# Tuning an antibody Fv against SdhE, swap by swap

The target was the FAD assembly factor SdhE from Hyphomicrobiales.

Target sequence: MDMESDAHTVRLRRLKFRAWHRGIREMDLIFGRFADARLAELDEADLAAFEVLLDEQDKDVFSWYCGEVPLPPEHDTPFFAKLRAFPVHQM

Starting heavy (HC) and light (LC) chains, each numbered sequentially: VH: QVQLVESGPEMRKPGESLKISCKTSGYIFPNDQIAWVRQLPGKGLQWMGIILPQIGTTRYHPSVQGHVTMSTDSSLTTAYLQWSSLKASDTGIYYCARREYLLNLVAGFDSWGQGTLVTVSS VL: DIQLTQSPDSLAVSLGERATINCKSSQSLLYERYGYNLLAWYQHKSGQPPKLLFFWASKRESGVSDRFSGSGSGTDFTLTIDNLQAEDVALYYCQHSYSLPGNFGQGTKLEIK

Predicted starting complex, target first:
Amino acid sequence: MDMESDAHTVRLRRLKFRAWHRGIREMDLIFGRFADARLAELDEADLAAFEVLLDEQDKDVFSWYCGEVPLPPEHDTPFFAKLRAFPVHQM
Amino acid sequence: QVQLVESGPEMRKPGESLKISCKTSGYIFPNDQIAWVRQLPGKGLQWMGIILPQIGTTRYHPSVQGHVTMSTDSSLTTAYLQWSSLKASDTGIYYCARREYLLNLVAGFDSWGQGTLVTVSS
Amino acid sequence: DIQLTQSPDSLAVSLGERATINCKSSQSLLYERYGYNLLAWYQHKSGQPPKLLFFWASKRESGVSDRFSGSGSGTDFTLTIDNLQAEDVALYYCQHSYSLPGNFGQGTKLEIK
Repeated sequence: MDMESDAHTVRLRRLKFRAWHRGIREMDLIFGRFADARLAELDEADLAAFEVLLDEQDKDVFSWYCGEVPLPPEHDTPFFAKLRAFPVHQM
Repeated sequence: QVQLVESGPEMRKPGESLKISCKTSGYIFPNDQIAWVRQLPGKGLQWMGIILPQIGTTRYHPSVQGHVTMSTDSSLTTAYLQWSSLKASDTGIYYCARREYLLNLVAGFDSWGQGTLVTVSS
Repeated sequence: DIQLTQSPDSLAVSLGERATINCKSSQSLLYERYGYNLLAWYQHKSGQPPKLLFFWASKRESGVSDRFSGSGSGTDFTLTIDNLQAEDVALYYCQHSYSLPGNFGQGTKLEIK
């Protein structure tokens, strides 16, 4: 049994679960649909950035996503750019 | 080549409804913000709000909140601005504009519609 | 809300001379990670849509003459037009993109003396 492959699979399943179980519908769609479509192709830096962003409050993430307040430096990553460019409504 | 083409001039009476349009081309429509900016007689440019076509979320300037509605139709790559009940004070020129993201920051509004003249009078 | 105050409200400048327009923000527009100030300048001529001149205070938009320059940081910003030409007669606006609402300044009218 490949223990590294099993650990990676568990990590992705947990990420996908967290992505779909948000406190507001908009964040379910933004995170969940992105995870369904892109999670398997993310590199380690993107996965780590996603995990850190998922720890934030939904209202804060949504405000950053919409540009209502400036994106904090710790979330200003290539991952966030991918998230914002993802066509949520076409999925 | 990014283009925004607005619907033609409108004349209305107070209390009437109106929906104007902004047809876009030359870029991937849902990816960028669309803003509406107006110029009332004798006034400067006023940011009215934005829409994020990706998710349909709108943010309005407080002065127009509850008075106008912004929407999009991604299949037509078109943004809309509408009033359910126009006021004479709505007379002015209405522009749509598009801006992109660079380095997770918004750039400037580099593409504008030609403007729609809306005249509201008795 | 962030407020932008331009000065002067209007100015008249002789052909070939320099025009200077100032924009003051009620709070800093600096995005510290990159050192970019989230301010844009627009030219608005009668009968035309606004034209983007600069974004992030000093980033020249494609097709904008090198006679124009944008500068400043934090709360104080300047648009400079050298060797003024007749076609530069317009209203000029600053606008911030730091937060929502993304308000414009009140505008500055530039005329030929």

All structures and binding effects described here were computed, and none is an experimental finding.

## HC N31G and N104S

The first candidate was a far poorer predicted binder. In CDR-H3, HC Asn104 had nestled against target Leu71, Phe80 and Ala81, hydrogen bonding to Asp76 and the backbone of Thr77 and Ala81. HC Asn31 had only grazed target Ala85. Serine may not reproduce that network, but no reliable pose emerged to check this.

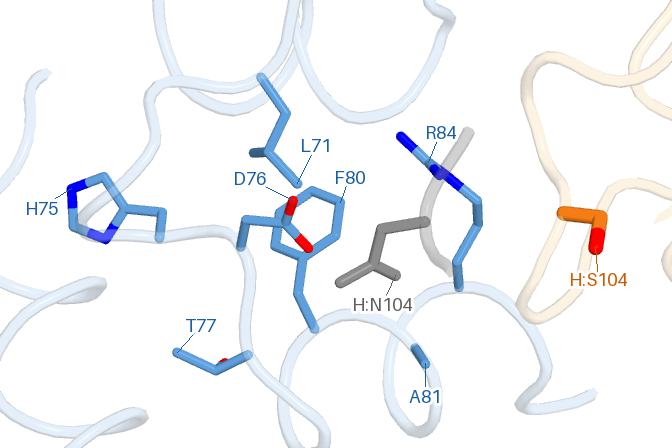
HC N104S overlaid on the parent pose near target Asp76 and Phe80, with the old side chain gray, the new one orange and target residues blue. These views use one predicted model apiece and draw its polar contacts as dashes; the description keeps to bonds found in a majority of the models.

## HC L52Q, Y101L and L103I

Predicted affinity decreased sharply, and the binding mode became uncertain. HC Leu52 in CDR-H2 had rested on target Tyr65 and Cys66, and HC Tyr101 on target Arg84, while HC Leu103 contributed little contact. Making a greasy contact polar or removing the aromatic ring could each have been costly.

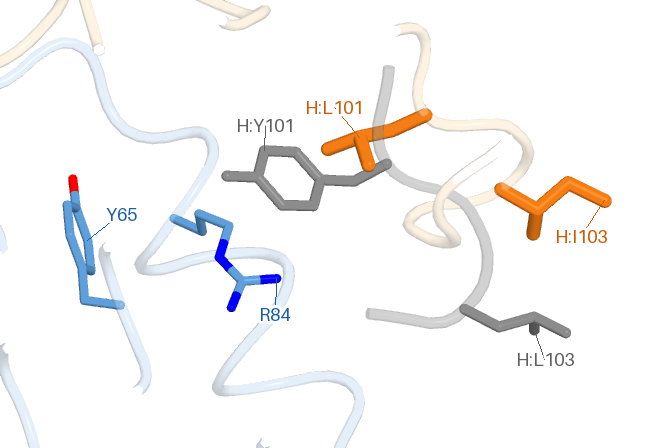
HC Y101L and L103I overlaid on the parent pose, with target Tyr65 and Arg84.

## HC Y101Q and LC Y98H

This pair was predicted to be highly damaging, leaving no dependable pose. HC Tyr101 had covered target Arg84, and LC Tyr98 in CDR-L3 had lain against target Pro70. Smaller, more polar side chains probably offered less packing surface.

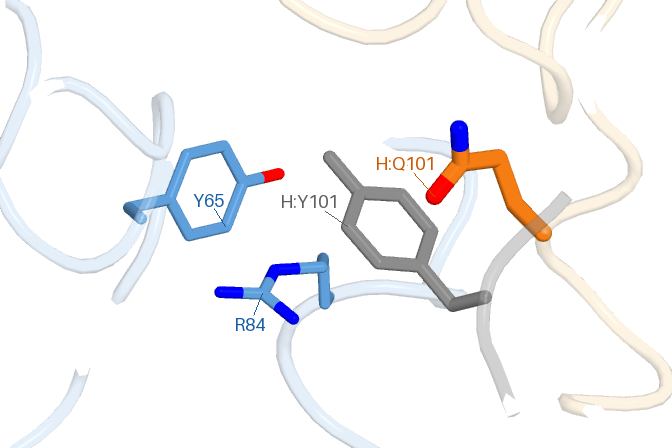
HC Y101Q overlaid on the parent pose beside target Tyr65 and Arg84.

## HC R59Y and N104Y

Two new tyrosines were predicted to destabilize the complex severely. Tyrosine cannot replace the salt bridge from HC Arg59 to target Glu68, and its ring may have crowded the site of HC Asn104. The structure was too uncertain to confirm either explanation.

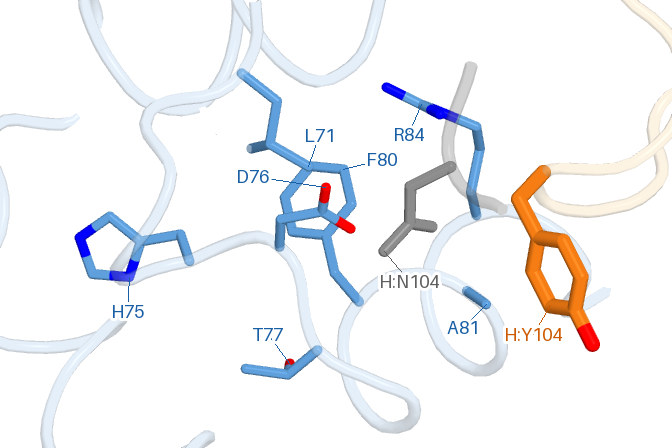
HC N104Y overlaid on the parent pose among target Leu71, Asp76 and Phe80.

## HC R59N and LC S99D

This candidate was also a much poorer predicted binder, with no trustworthy pose. It removed the positive partner of target Glu68 and put an acid where LC Ser99 had brushed that glutamate, so unfavorable charge was a plausible cause.

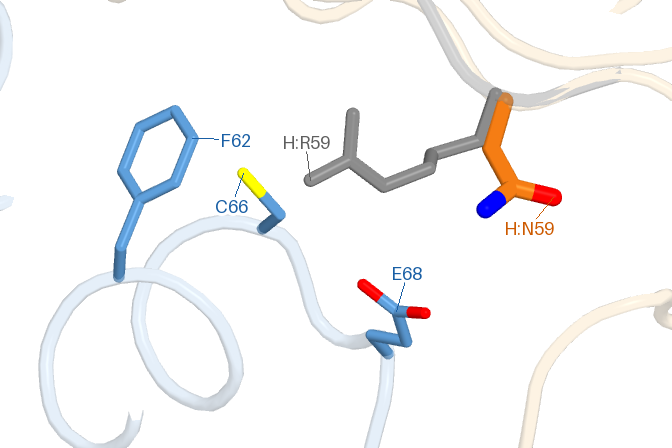
HC R59N overlaid on the parent pose near target Phe62, Cys66 and Glu68.

## HC Y101F, LC Y36I and LC L38Y

Predicted affinity increased, and this candidate replaced the start as the parent sequence. HC Phe101 kept a ring against target Arg84 and also met Gly67. In CDR-L1, LC Tyr38 reached target Pro70, which leucine had not, while LC position 36 stayed out of contact.

Elsewhere, HC Arg99 gained a hydrogen bond to the backbone of target Gly67, although LC Tyr31 and the backbone of HC Asn104 lost hydrogen bonds. Added aromatic packing may have helped, but no swap was tested alone.

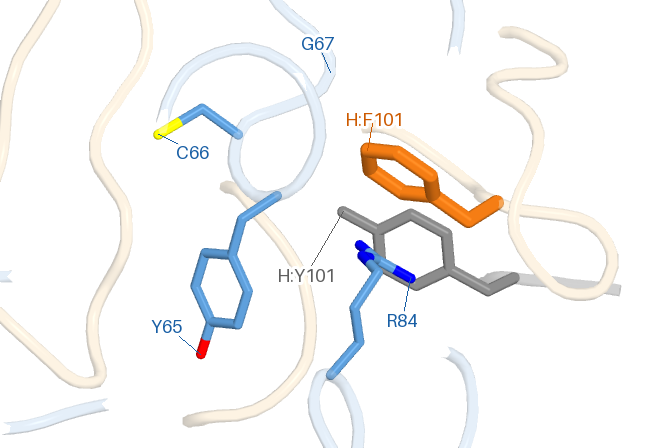
HC Y101F with target Tyr65, Cys66, Gly67 and Arg84.

## HC I55L and LC G102F

These swaps were predicted to be tolerated, without a clear gain, and were not kept. At HC position 55, leucine retained target Ile30 and traded Val88 for Glu26 and Leu29. LC Phe102 only skimmed target Gly67 and Glu68, where glycine had made no lasting contact.

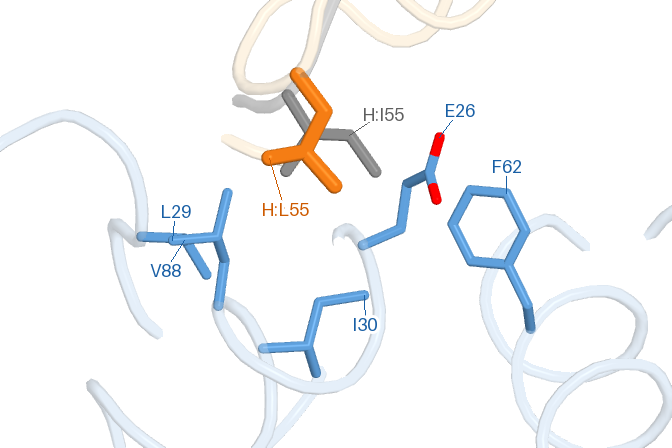
HC I55L with target Glu26, Leu29, Ile30 and Val88.

## HC N31I and F101I

Predicted affinity fell steeply. HC Ile31 still met target Ala85, while HC Ile101 kept target Arg84 but lost Gly67. A branched side chain may substitute badly for a flat ring, though this small contact change hardly explained so large a drop.

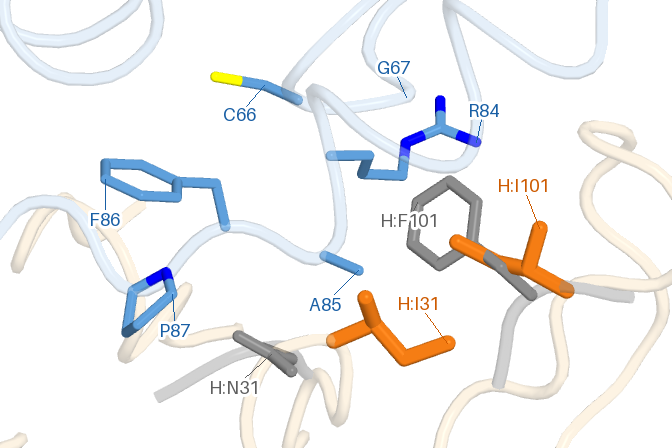
HC N31I and F101I with target Gly67, Arg84 and Ala85.

## HC L103D and A107I

Together these CDR-H3 swaps made a better predicted binder, which became the parent sequence. HC Leu103 had only brushed target Arg84, and neither new residue touched the target consistently. The contacts did not explain the gain.

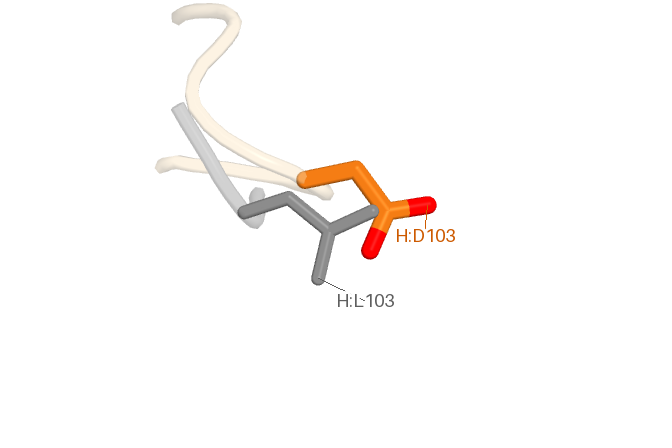
HC L103D, with no target residue close enough to draw.

## LC Y31I and Y98F

Predicted affinity was essentially unchanged, so the parent sequence stayed. Both new residues still leaned on target Pro70, although LC Ile31 gave up target Pro73. Neither tyrosine hydroxyl appeared necessary on this nonpolar patch.

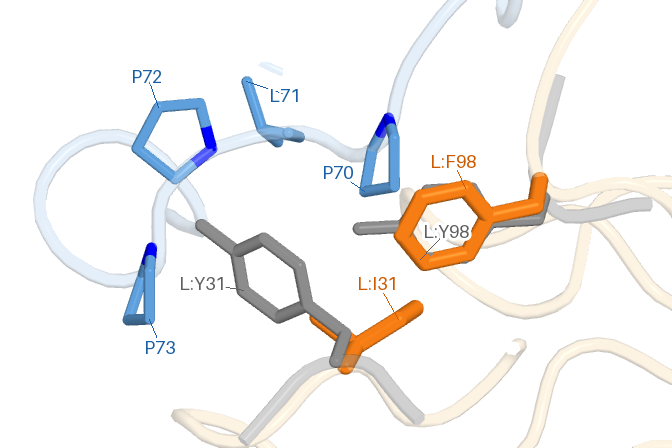
LC Y31I and Y98F with target Pro70, Leu71, Pro72 and Pro73.

## LC Y34S and S99R

This combination was predicted to be advantageous and entered the parent sequence. Serine abandoned LC Tyr34's hydrogen bond to the backbone of target Leu71, along with its packing against Pro73 and Asp76. Meanwhile, HC Leu105 settled against target Leu71.

LC Arg99, like the serine before it, lightly touched target Glu68, and it also grazed Val69. Positive charge may have suited that neighborhood, but the arginine formed no salt bridge.

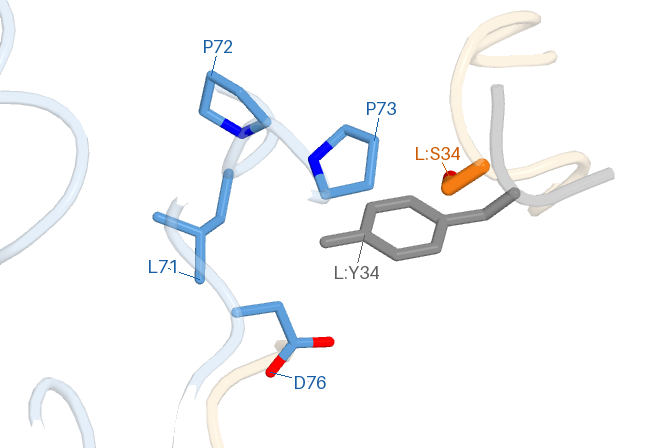
LC Y34S with target Leu71, Pro72, Pro73 and Asp76.

## HC I55L and T57S

These conservative CDR-H2 swaps were predicted to be neutral and were left behind. HC Leu55 shifted from target Tyr65 and His89 toward Glu26 and Leu29, retaining Ile30, Phe62 and Val88. HC Ser57 met target Phe62 as threonine had. Gains and losses apparently balanced.

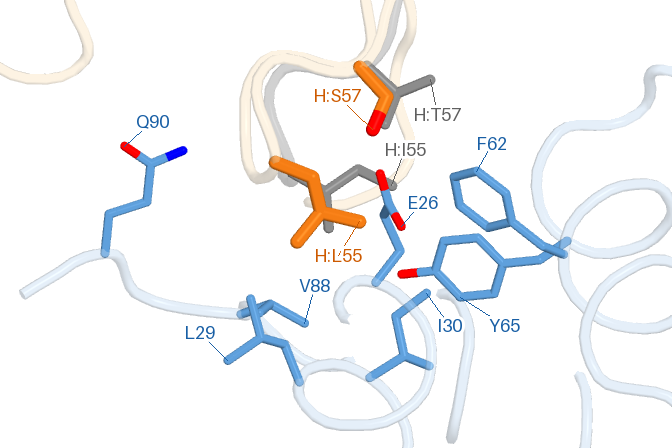
HC I55L and T57S with target Leu29, Ile30, Phe62 and Val88.

## HC T57S, HC E100R and LC G102F

Predicted affinity held about level, and the parent sequence stood. LC Phe102 gained packing against target Glu68, but LC Leu100 lost its backbone hydrogen bond to that residue. Serine at HC position 57 loosened the contact with target Phe62, while HC position 100 stayed off the target with either charge.

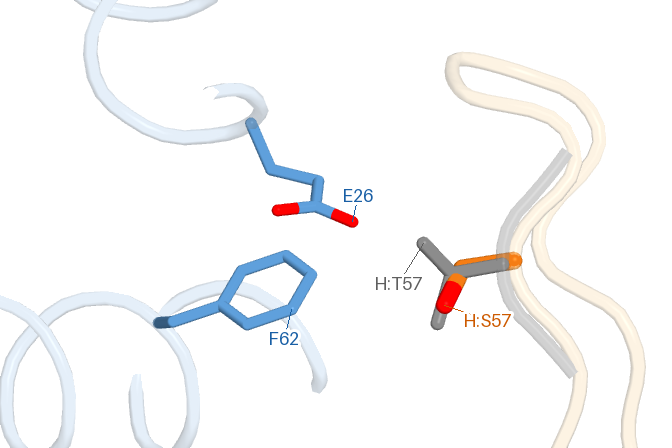
HC T57S with target Glu26 and Phe62.

## HC Q54L, R99Y and N104L

The result was a far poorer predicted binder that could not be placed reliably. All three original side chains had hydrogen bonded to the target's backbone: HC Gln54 at Arg84, HC Arg99 at Cys66 and Gly67, and HC Asn104 at Thr77 and Ala81. Leucine side chains cannot make such bonds, which probably contributed.

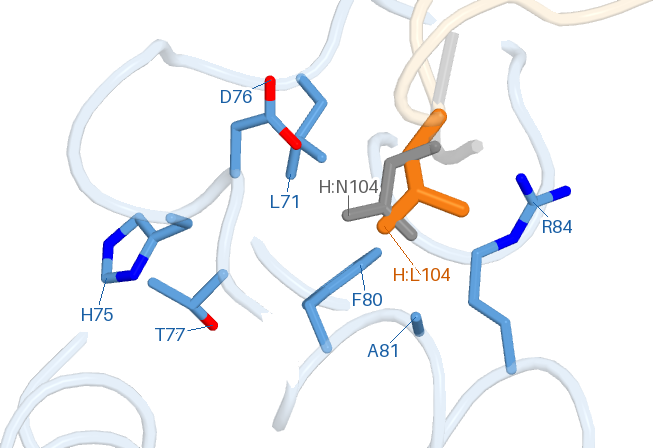
HC N104L overlaid on the parent pose near target Asp76, Thr77 and Ala81.

## HC I55L, T57E and N104P

These swaps were predicted to destabilize the complex greatly, and no clear pose remained. HC I55L had been tolerated earlier, which pointed toward the other two. Glutamate brought charge to a position that had rested on target Phe62, and proline removed the amide of HC Asn104 while constraining the loop.

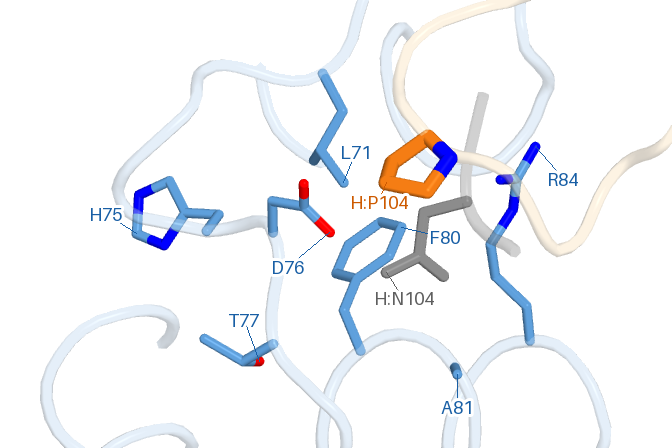
HC N104P overlaid on the parent pose near target Asp76, Phe80 and Ala81.

## HC R99S and LC R33K

Predicted affinity decreased, and neither swap was adopted. LC Lys33 preserved arginine's packing against target Pro73 and its salt bridge to Glu74. HC Ser99 lost the hydrogen bonds to the backbone of target Cys66 and Gly67, making it the likelier cause.

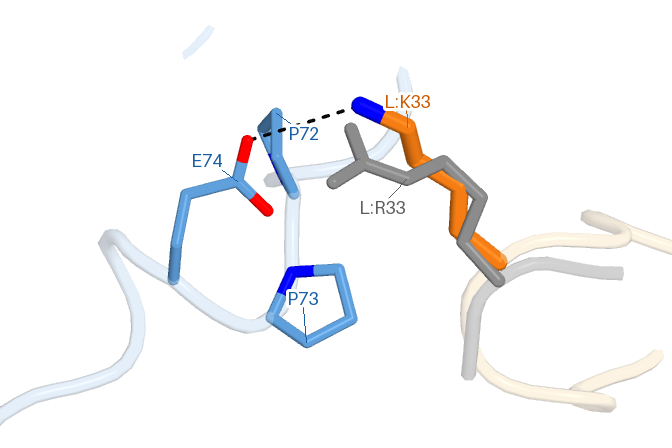
LC R33K with target Pro72, Pro73 and Glu74.

## The final design

The best candidate carried HC Y101F, L103D and A107I with LC Y34S, Y36I, L38Y and S99R. It was a far better predicted binder than the start, with a confidently modelled interface.

Final sequences: VH: QVQLVESGPEMRKPGESLKISCKTSGYIFPNDQIAWVRQLPGKGLQWMGIILPQIGTTRYHPSVQGHVTMSTDSSLTTAYLQWSSLKASDTGIYYCARREFLDNLVIGFDSWGQGTLVTVSS VL: DIQLTQSPDSLAVSLGERATINCKSSQSLLYERSGINYLAWYQHKSGQPPKLLFFWASKRESGVSDRFSGSGSGTDFTLTIDNLQAEDVALYYCQHSYRLPGNFGQGTKLEIK

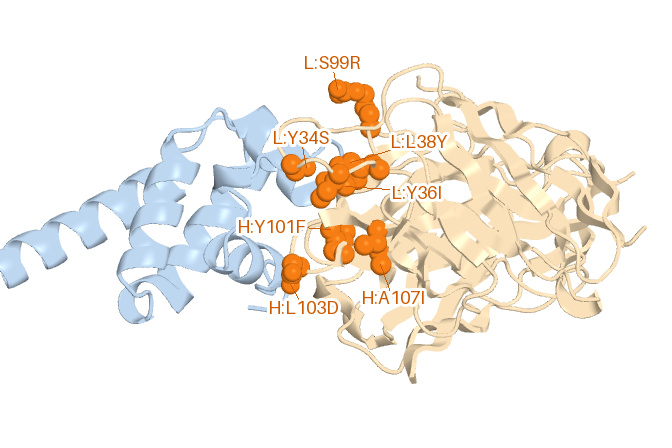
The final complex, with the target pale blue, the binder pale orange and side chains changed from the start as orange spheres.

## What SdhE wants from a binder

The predictions favored polar side chains that reach the target's backbone: HC Asn104, Arg99 and Gln54. Every candidate replacing HC Asn104 fared far worse, although each carried other swaps too. Positive charges suited the target's acids, with HC Arg59 facing Glu68 and LC Arg33 facing Glu74.

For packing, the predictions favored an aromatic ring at HC position 101 against target Arg84, aliphatic residues at HC positions 52 and 55 around target Tyr65 and Ile30, and rings at LC positions 38 and 98 on target Pro70.

Conservative swaps at HC positions 55 and 57 were tolerated. The predictions argued against losing the amide of HC Asn104, replacing the ring at HC position 101, or giving up HC Arg59 or Arg99.